The antibody Fv in this study covered a loop-rich surface of a Rieske domain-containing protein from Alicyclobacillaceae. Histidines lay near the middle of that surface, arginines were spread around them, and exposed aromatic and proline side chains offered nonpolar footholds. All structures and outcomes here were computed by a predictive model, and none was measured in an assay.

Target sequence: MSLVKVASLPALQEQSMQRVRVNDTDVLLLWVNGTVYAVSDTCTHARVSLADGWLEGDILCCPRHGGKFDLKTGKAVAFPAIRSLPKYLVHVDGEDVYVDVE

Starting Fv: VH: QVHLVQSGSELKKPGASVKVSCKASGYTFNGYYVKWVRQAPGQGLEWMGWIDIIEDIPAYAQGFTGRFVFSLDTSVDTAFLEISSLKTEDTGIYYCATDVETESRDPDGYPEEEEVWGRGTLVTVSS VL: QSVLTQPPSASGTPGQSVNISCSGSSSNIGKLPVYWYQQLPGTAPKLLIYRNKYRASGVPDRFSGSKSDTSASLAISGLRSEDEADYYCATWDMSLQAELFGGGTKLTVL

The predicted pose of the binder on its target:
């Protein structure tokens, strides 16, 4: 387990989305309905950051072609997204958010 | 860097078929999809759809869901467009294009985007 | 269906600046980023601007892009004769689930 401190929980709660780089991985952190999610920041259909996207409840929407991903499972739920979005382990300790990309 | 080499011009009669190839050269395909774009004589660009490189799953724009078939042969890094039952209105230049991985980042820290385009294949359908 | 609208032509003299507009709707430019392509005579299109404002590799800094609401603009400063080309805006449309190109603008450098 190689948890890395990546963000402040209050800041993430304020912004809803925050992009961070963990080692060589671009990670998108999201605060949605009381849950912190950590997913790959790169859309699985196009070479674009999901940080410029939007949320429809627990569904993350890609800004390039509007592909959609269920944050709970990482699964693609709207074309043109087909491949699942990688999810990462999140640990919250007080006001600190930690992620393990392994 | 990826270069896309398209097959040569085609002269066909109505009712025939044509298969245009689009070969990645210099590297293997490292993009997410290959898109196809048509340009009729003297006209603008028209998106025909794409094929996902990894899943080998095509998607077609409205109006291209019948006689047009996209396919891949990743063993030779080649994408194909096949047009069946050719019509005179199919006359035009057919381009393939794909995204290319870069190491560079823009000022906001996002990966730079880069696309490569084939030179186009002229398909002429004439009776 | 929604179509991206560009002026069919634009012109300028060497050293001048020109802007090429691109009008769309809330289902495309109003929601998603704009891309610009240059097509020199007899050649394939080349990506010029991605995600509204960033220049593709090798594109001179005299080319710039911007977007406001449902409209986008390509600006070319310090016009040169080699800028004579067709220019297309493009974006994804969420309603049509398709990439839209503008009709193209023929730029003449006099």
């Amino acid at each position: 387990m190689s948890l890395v401190k990546v963000a402040s929980l209050p800041a993430l709660q304020e912004q809803s989305m925050q992009r961070v780089r963990v080692n060589d991985t671009d990670v998108l952190l999201l605060w949605v309905n009381g849950t912190v999610y950590a997913v790959s920041d790169t859309c699985t259909h196009a070479r674009v950051s999901l940080a410029d996207g939007w949320l429809e409840g627990d569904i993350l929407c890609c800004p390039r072609h509007g592909g959609k991903f269920d944050l709970k499972t990482g699964k693609a739920v709207a074309f043109p997204a087909i491949r699942s979005l990688p999810k990462y382990l999140v640990h919250v300790d007080g006001e600190d958010v930690y992620v393990d990309v392994e | 860097q990826v270069h896309l080499v398209q097959s040569g011009s085609e002269l066909k009669k109505p009712g025939a078929s044509v298969k245009v190839s689009c070969k990645a050269s210099g590297y293997t395909f490292n993009g997410y999809y290959v898109k196809w774009v048509r340009q009729a004589p003297g006209q603008g660009l028209e998106w025909m759809g794409w094929i996902d490189i990894i899943e080998d799953i095509p998607a077609y724009a409205q109006g291209f869901t019948g006689r047009f078939v996209f396919s891949l042969d990743t063993s030779v890094d080649t994408a194909f467009l096949e047009i069946s039952s050719l019509k005179t209105e199919d006359t035009g230049i057919y381009y393939c294009a794909t995204d290319v991985e870069t190491e560079s980042r823009d000022p906001d820290g996002y990966p730079e985007e880069e696309e490569v385009w084939g030179r186009g294949t002229l398909v002429t359908v004439s009776s | 269906q929604s179509v991206l609208t560009q002026p069919p032509s634009a012109s300028g003299t060497p050293g001048q600046s020109v802007n090429i507009s691109c009008s769309g709707s809330s289902s495309n430019i109003g929601k998603l980023p704009v891309y610009w392509y240059q097509q020199l005579p007899g050649t394939a299109p080349k990506l010029l601007i991605y995600r509204n404002k960033y220049r593709a590799s090798g594109v001179p800094d005299r080319f710039s892009g911007s977007k406001s609401d449902t409209s986008a603009s390509l600006a070319i400063s310090g016009l040169r004769s080699e800028d004579e080309a067709d220019y297309y805006c493009a974006t994804w449309d969420m309603s049509l689930q398709a990439e839209l190109f503008g009709g193209g603008t023929k730029l003449t450098v006099l």

Binder residues are marked HC (heavy chain) or LC (light chain), and unmarked residues belong to the target. Numbering is sequential along each chain. Every candidate was built on the current lead, initially the starting Fv, and compared with it.

## Candidate 1

Per the model, binding after HC I54V/E113D moved downward relative to the current lead. In CDR-H2, HC V54 still lay against R83, as the isoleucine had. In CDR-H3, HC E113 had grazed R47, V48 and R64, whereas aspartate grazed only R47. Both substitutions shortened a side chain, so reduced reach was a plausible cause, though neither was tested alone.

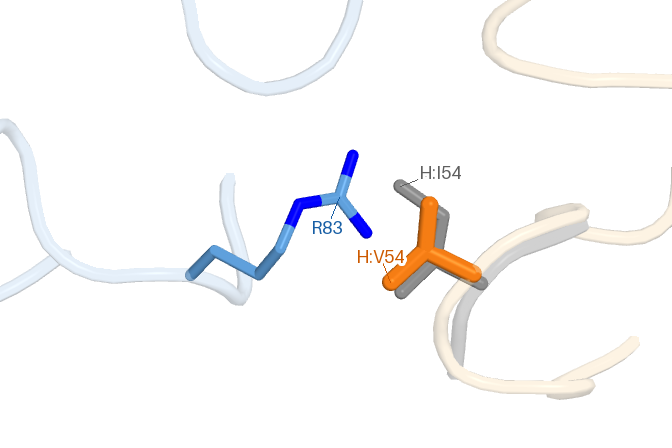
HC I54V beside target R83, with the old side chain gray, the new one orange and target residues blue. Throughout, dashed lines are the polar contacts of just the one model drawn; the text goes by what most predictions agree on, which may be fewer bonds.

## Candidate 2

HC Y110H left predicted binding about level with the current lead. The CDR-H3 tyrosine had rested on R19, S49 and D52, and histidine kept R19 and S49. The smaller ring apparently sufficed at this polar patch, but the lead was unchanged.

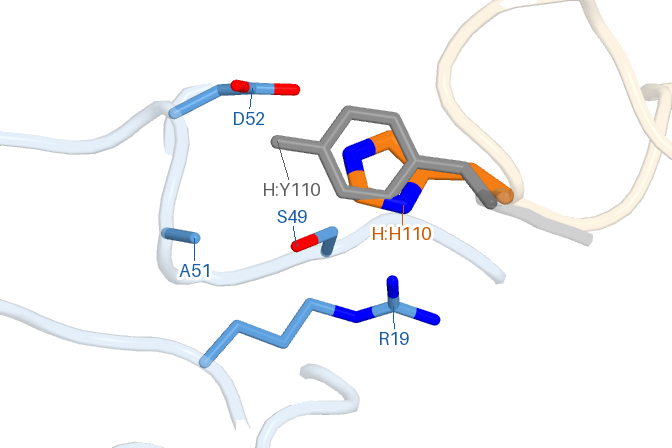
HC Y110H with target R19, S49, A51 and D52.

## Candidate 3

For the HC E55D/Y110H variant, expected binding was on par with the current lead's. In CDR-H2, HC D55 kept the glutamate's salt bridge to R83 but lost its packing against I82 and R83. HC H110 behaved as before, while LC R51 paired with D52 and LC W92 reached F79. Charge may have mattered more than length at HC 55. Neither substitution was retained.

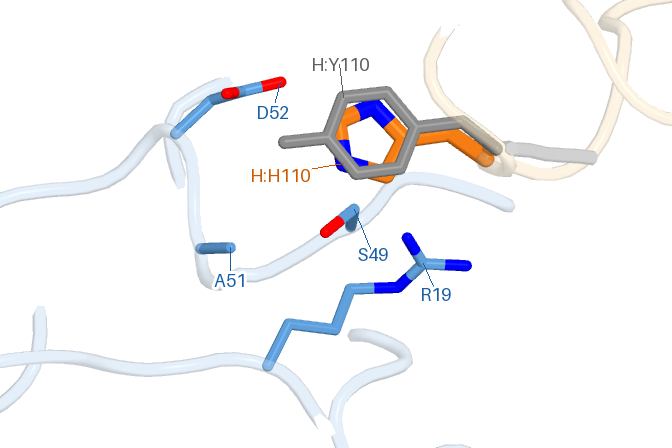
HC Y110H near target R19, S49, A51 and D52.

## Candidate 4

When introduced together, HC Y32L and LC L32Q severely impaired predicted binding. The CDR-H1 tyrosine had covered T44, H45, A46 and R47, and the CDR-L1 leucine had lain against W54 and P63. The model could not place the variant reliably, leaving its contacts unknown. Losing a broad ring, setting a polar amide against a nonpolar patch, or both could have been responsible.

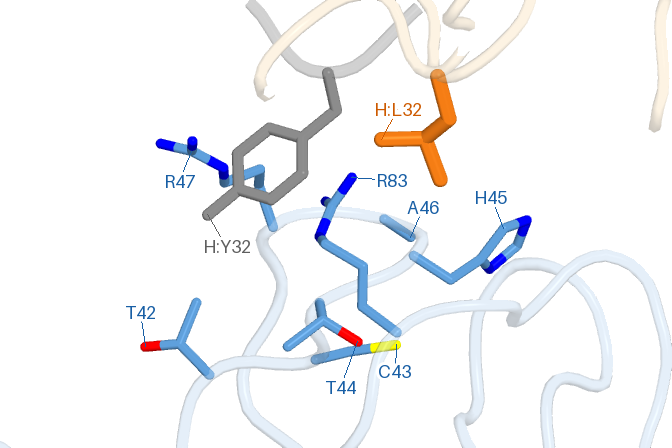
HC Y32L beside the target stretch T42 to R47 and R83.

## Candidate 5

With HC Y110H/P111E and LC L32F, modelled binding rose, and this candidate became the current lead. HC P111 had made no stable contact, but glutamate lay along R47 and formed a salt bridge with it. LC F32 extended the leucine's hold on W54 and P63 to R64, H65 and G66. HC H110 gave up D52 and hydrogen-bonded to R19 and S49.

Elsewhere, LC E99 paired with R64 and CDR-L3 reached F79, while HC E101 left R47 and LC M94 left W54. Since HC Y110H alone had been neutral, the new acid and the larger nonpolar face were the likelier contributors, although their shares were unresolved.

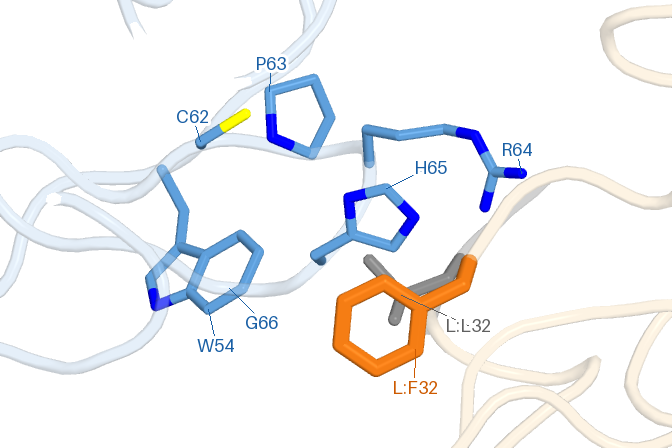
LC L32F with target W54 and C62 to G66.

## Candidate 6

HC D52N/E55G sent predicted binding far below the current lead's. Both CDR-H2 acids had formed salt bridges with R83. HC N52 stayed against I82 and hydrogen-bonded to H45, but glycine made no lasting contact, and CDR-L3 slipped from F79. A neutral hydrogen bond seemed a poor exchange for the negative charge around R83.

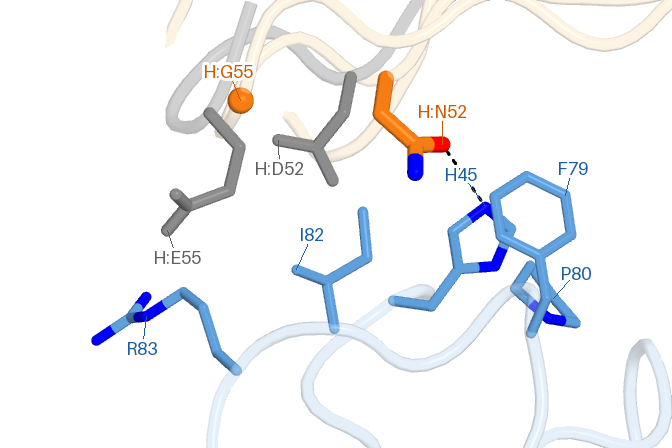
HC D52N/E55G with target H45, F79, P80, I82 and R83.

## Candidate 7

For LC E99P, expected binding was much weaker than the current lead's. This CDR-L3 glutamate had paired with R64, and the proline variant yielded no trustworthy arrangement of the complex. Proline removes the charge, but it also restricts the backbone and lacks an amide hydrogen, so the loop's shape may have suffered too.

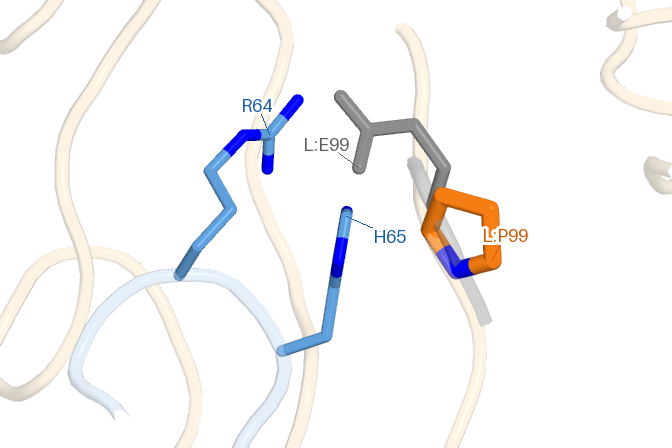
LC E99P, laid onto the earlier design's pose, near target R64 and H65.

## Candidate 8

Introducing HC N30W/W50Y/H110D greatly impaired modelled binding. HC N30 had made a backbone hydrogen bond to R47, HC W50 had covered H45, H65 and P80, and HC H110 had engaged R19 and S49. No dependable pose emerged. Added bulk in CDR-H1, a smaller ring over the histidines and an acid near target D52 were all possible liabilities.

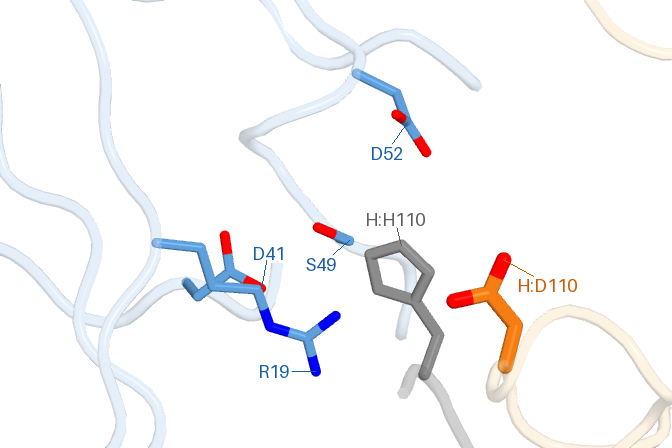
HC H110D with target R19, D41, S49 and D52.

## Candidate 9

Per the model, binding after HC G31R/Y32R/D52T fell steeply. HC G31 had brushed R47, and its replacement found no steady partner. HC R32 abandoned the tyrosine's coverage of T44 to A46 and put positive charge against R47, which lost its salt bridge with HC D99. HC T52 only skimmed H45 and I82, without the aspartate's bridge to R83. Making the binder more positive probably suited this arginine-rich surface poorly.

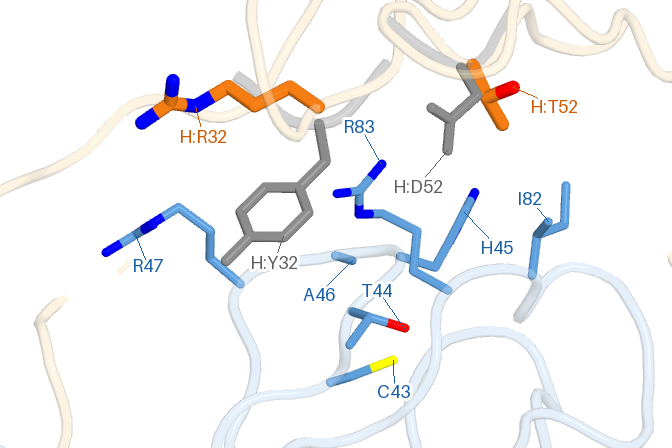
HC Y32R/D52T with target C43 to R47, I82 and R83.

## Candidate 10

HC D52N/G109A put predicted binding far beneath the current lead's. HC N52 lost the aspartate's contacts with I82 and R83 and merely brushed H45. HC A109 grazed R19, as glycine had, but HC R105 lost its bridge to D26 and HC I54 left R83. Every replacement of HC D52 had accompanied a large drop, suggesting that the acid mattered, though it was never changed alone.

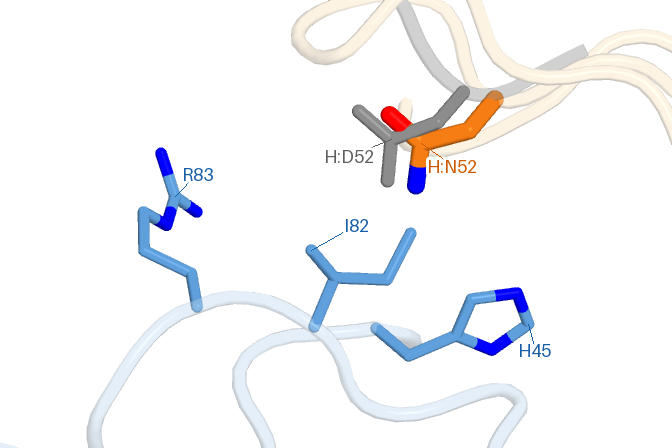
HC D52N near target H45, I82 and R83.

## Candidate 11

For HC D99E, expected binding roughly matched the current lead's, and the substitution was not kept. The CDR-H3 aspartate had formed a salt bridge with R47. Glutamate instead lay against A46 and R47 and hydrogen-bonded to the R47 backbone, an apparently even trade. The bridge from LC E99 to R64 also vanished, hinting that its loss alone did not explain the proline result in candidate 7.

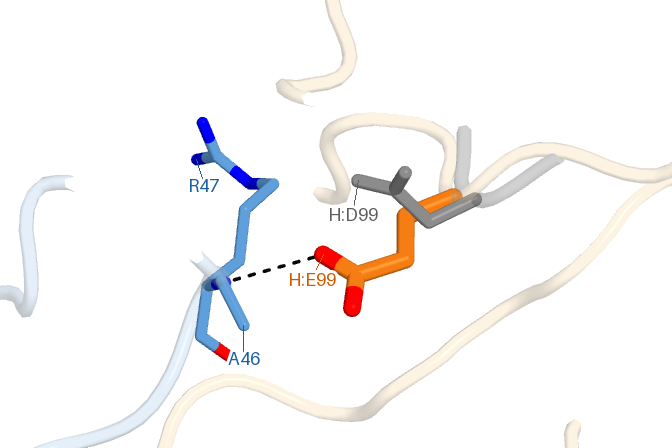
HC D99E with target A46 and R47.

## Candidate 12

When introduced into the current lead, HC D99H/G109D sharply impaired predicted binding. HC H99 only skimmed R47, giving up the salt bridge, and HC D109 lacked even glycine's light touch on R19. HC H110 lost its packing on R19 and S49, while HC E111 paired with R19 but approached the like-charged D26. These shifts suggested a rearranged CDR-H3, which either substitution could have caused.

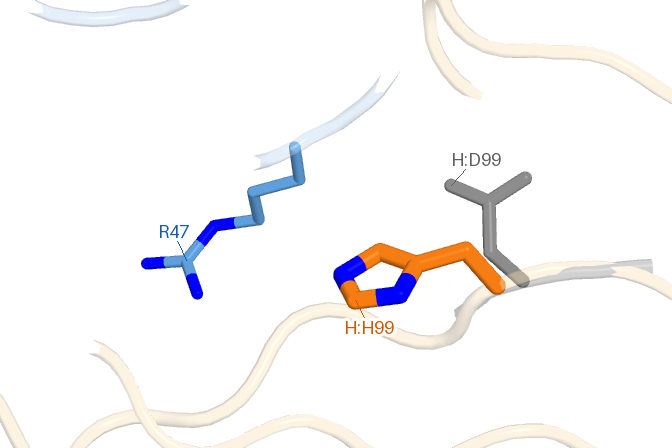
HC D99H beside target R47.

## Candidate 13

With HC Y32F, modelled binding moved neither up nor down appreciably, and the current lead stood. Phenylalanine covered T44 to R47 as tyrosine had. The hydroxyl thus appeared dispensable, while the earlier leucine and arginine variants, both confounded by other substitutions, were consistent with a need for the ring.

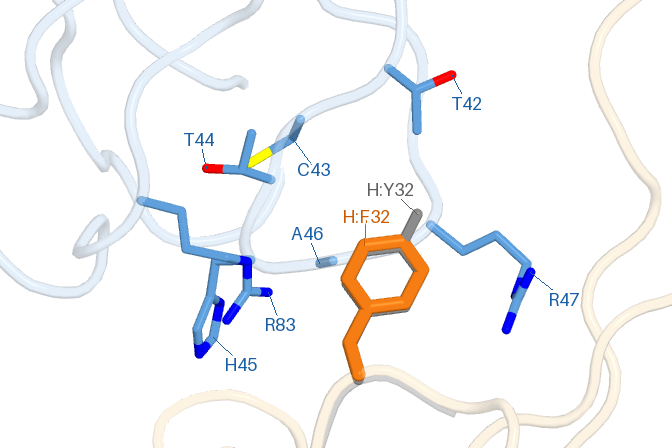
HC Y32F against the target stretch T42 to R47, with R83.

## Candidate 14

LC P33L raised predicted binding, and the variant became the current lead. The CDR-L1 proline had only brushed P63 and R64. Leucine nestled against P63 and formed a hydrogen bond with it, backbone to backbone. Replacing proline frees an amide hydrogen, which plausibly allowed this bond. LC R51 also reached V48, although LC F32 withdrew from R64 and H65 and HC D52 from I82.

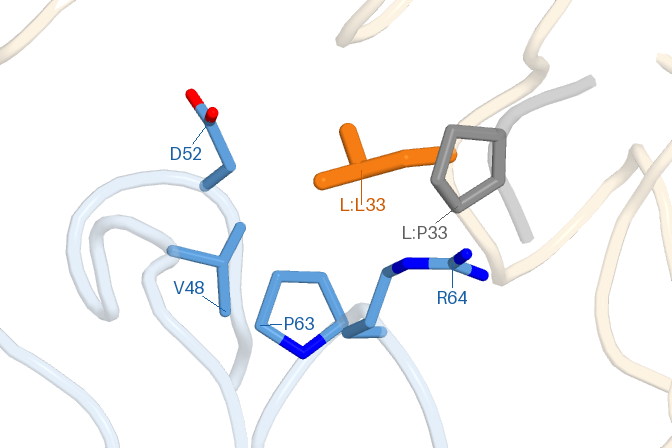
LC P33L with target V48, D52, P63 and R64.

## Candidate 15

For LC R51K/Q97F, expected binding was stronger than the current lead's, and both substitutions were kept. In CDR-L2, arginine had rested on V48, whereas lysine formed a salt bridge with D52 despite approaching the positive R19. In CDR-L3, glutamine had grazed F79, whereas phenylalanine settled against F79 and P80. HC H110 meanwhile shifted from R19 toward V48. The charge pair, the nonpolar packing or both could have supplied the gain.

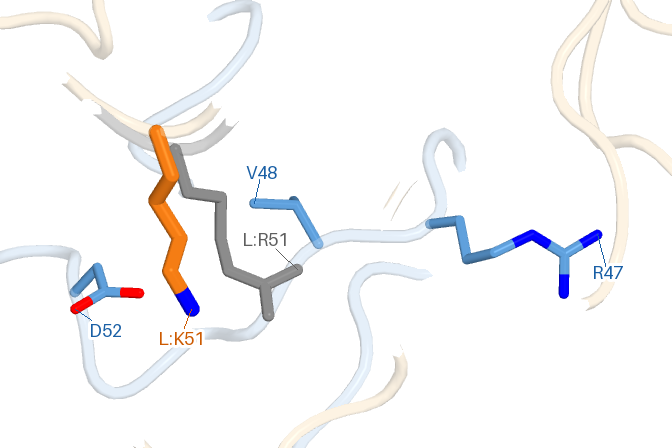
LC R51K with target R47, V48 and D52.

## The resulting design

Candidate 15 was the best overall, carrying HC Y110H/P111E and LC L32F/P33L/R51K/Q97F. Its predicted binding was far stronger than the starting Fv's, and its interface was modelled with confidence.

Final Fv: VH: QVHLVQSGSELKKPGASVKVSCKASGYTFNGYYVKWVRQAPGQGLEWMGWIDIIEDIPAYAQGFTGRFVFSLDTSVDTAFLEISSLKTEDTGIYYCATDVETESRDPDGHEEEEEVWGRGTLVTVSS VL: QSVLTQPPSASGTPGQSVNISCSGSSSNIGKFLVYWYQQLPGTAPKLLIYKNKYRASGVPDRFSGSKSDTSASLAISGLRSEDEADYYCATWDMSLFAELFGGGTKLTVL

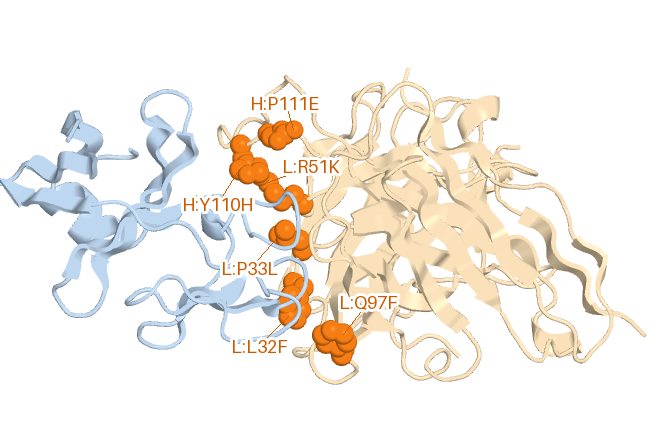
The whole final complex, with the target pale blue, the binder pale orange and side chains that differ from the start as orange spheres.

## What the target asked of a binder

The predictions favored acids facing the target's arginines: HC D99 and E111 at R47, HC D52 and E55 near R83, and LC E99 by R64. Either acid length was tolerated at HC 55 and 99. Positive side chains found partners at the target's own acids, LC K51 at D52 and HC R105 at D26.

The modelled interface also relied on rings: tyrosine or phenylalanine at HC 32 over T44 to R47, and HC Y33, HC W50 and LC W92 around H45 and H65. The favored designs placed phenylalanine at LC 32 against W54 and P63 and at LC 97 against F79 and P80. Leucine at LC 33, with its free backbone amide, suited P63, and either tyrosine or histidine served at HC 110.

The predictions argued against proline at LC 99. Less firmly, because the substitutions came in groups, they argued against neutralizing the acids near R47 and R83, adding arginines to CDR-H1, giving up the ring at HC 32, making LC 32 polar, replacing HC G109, and shortening HC I54 and E113 together.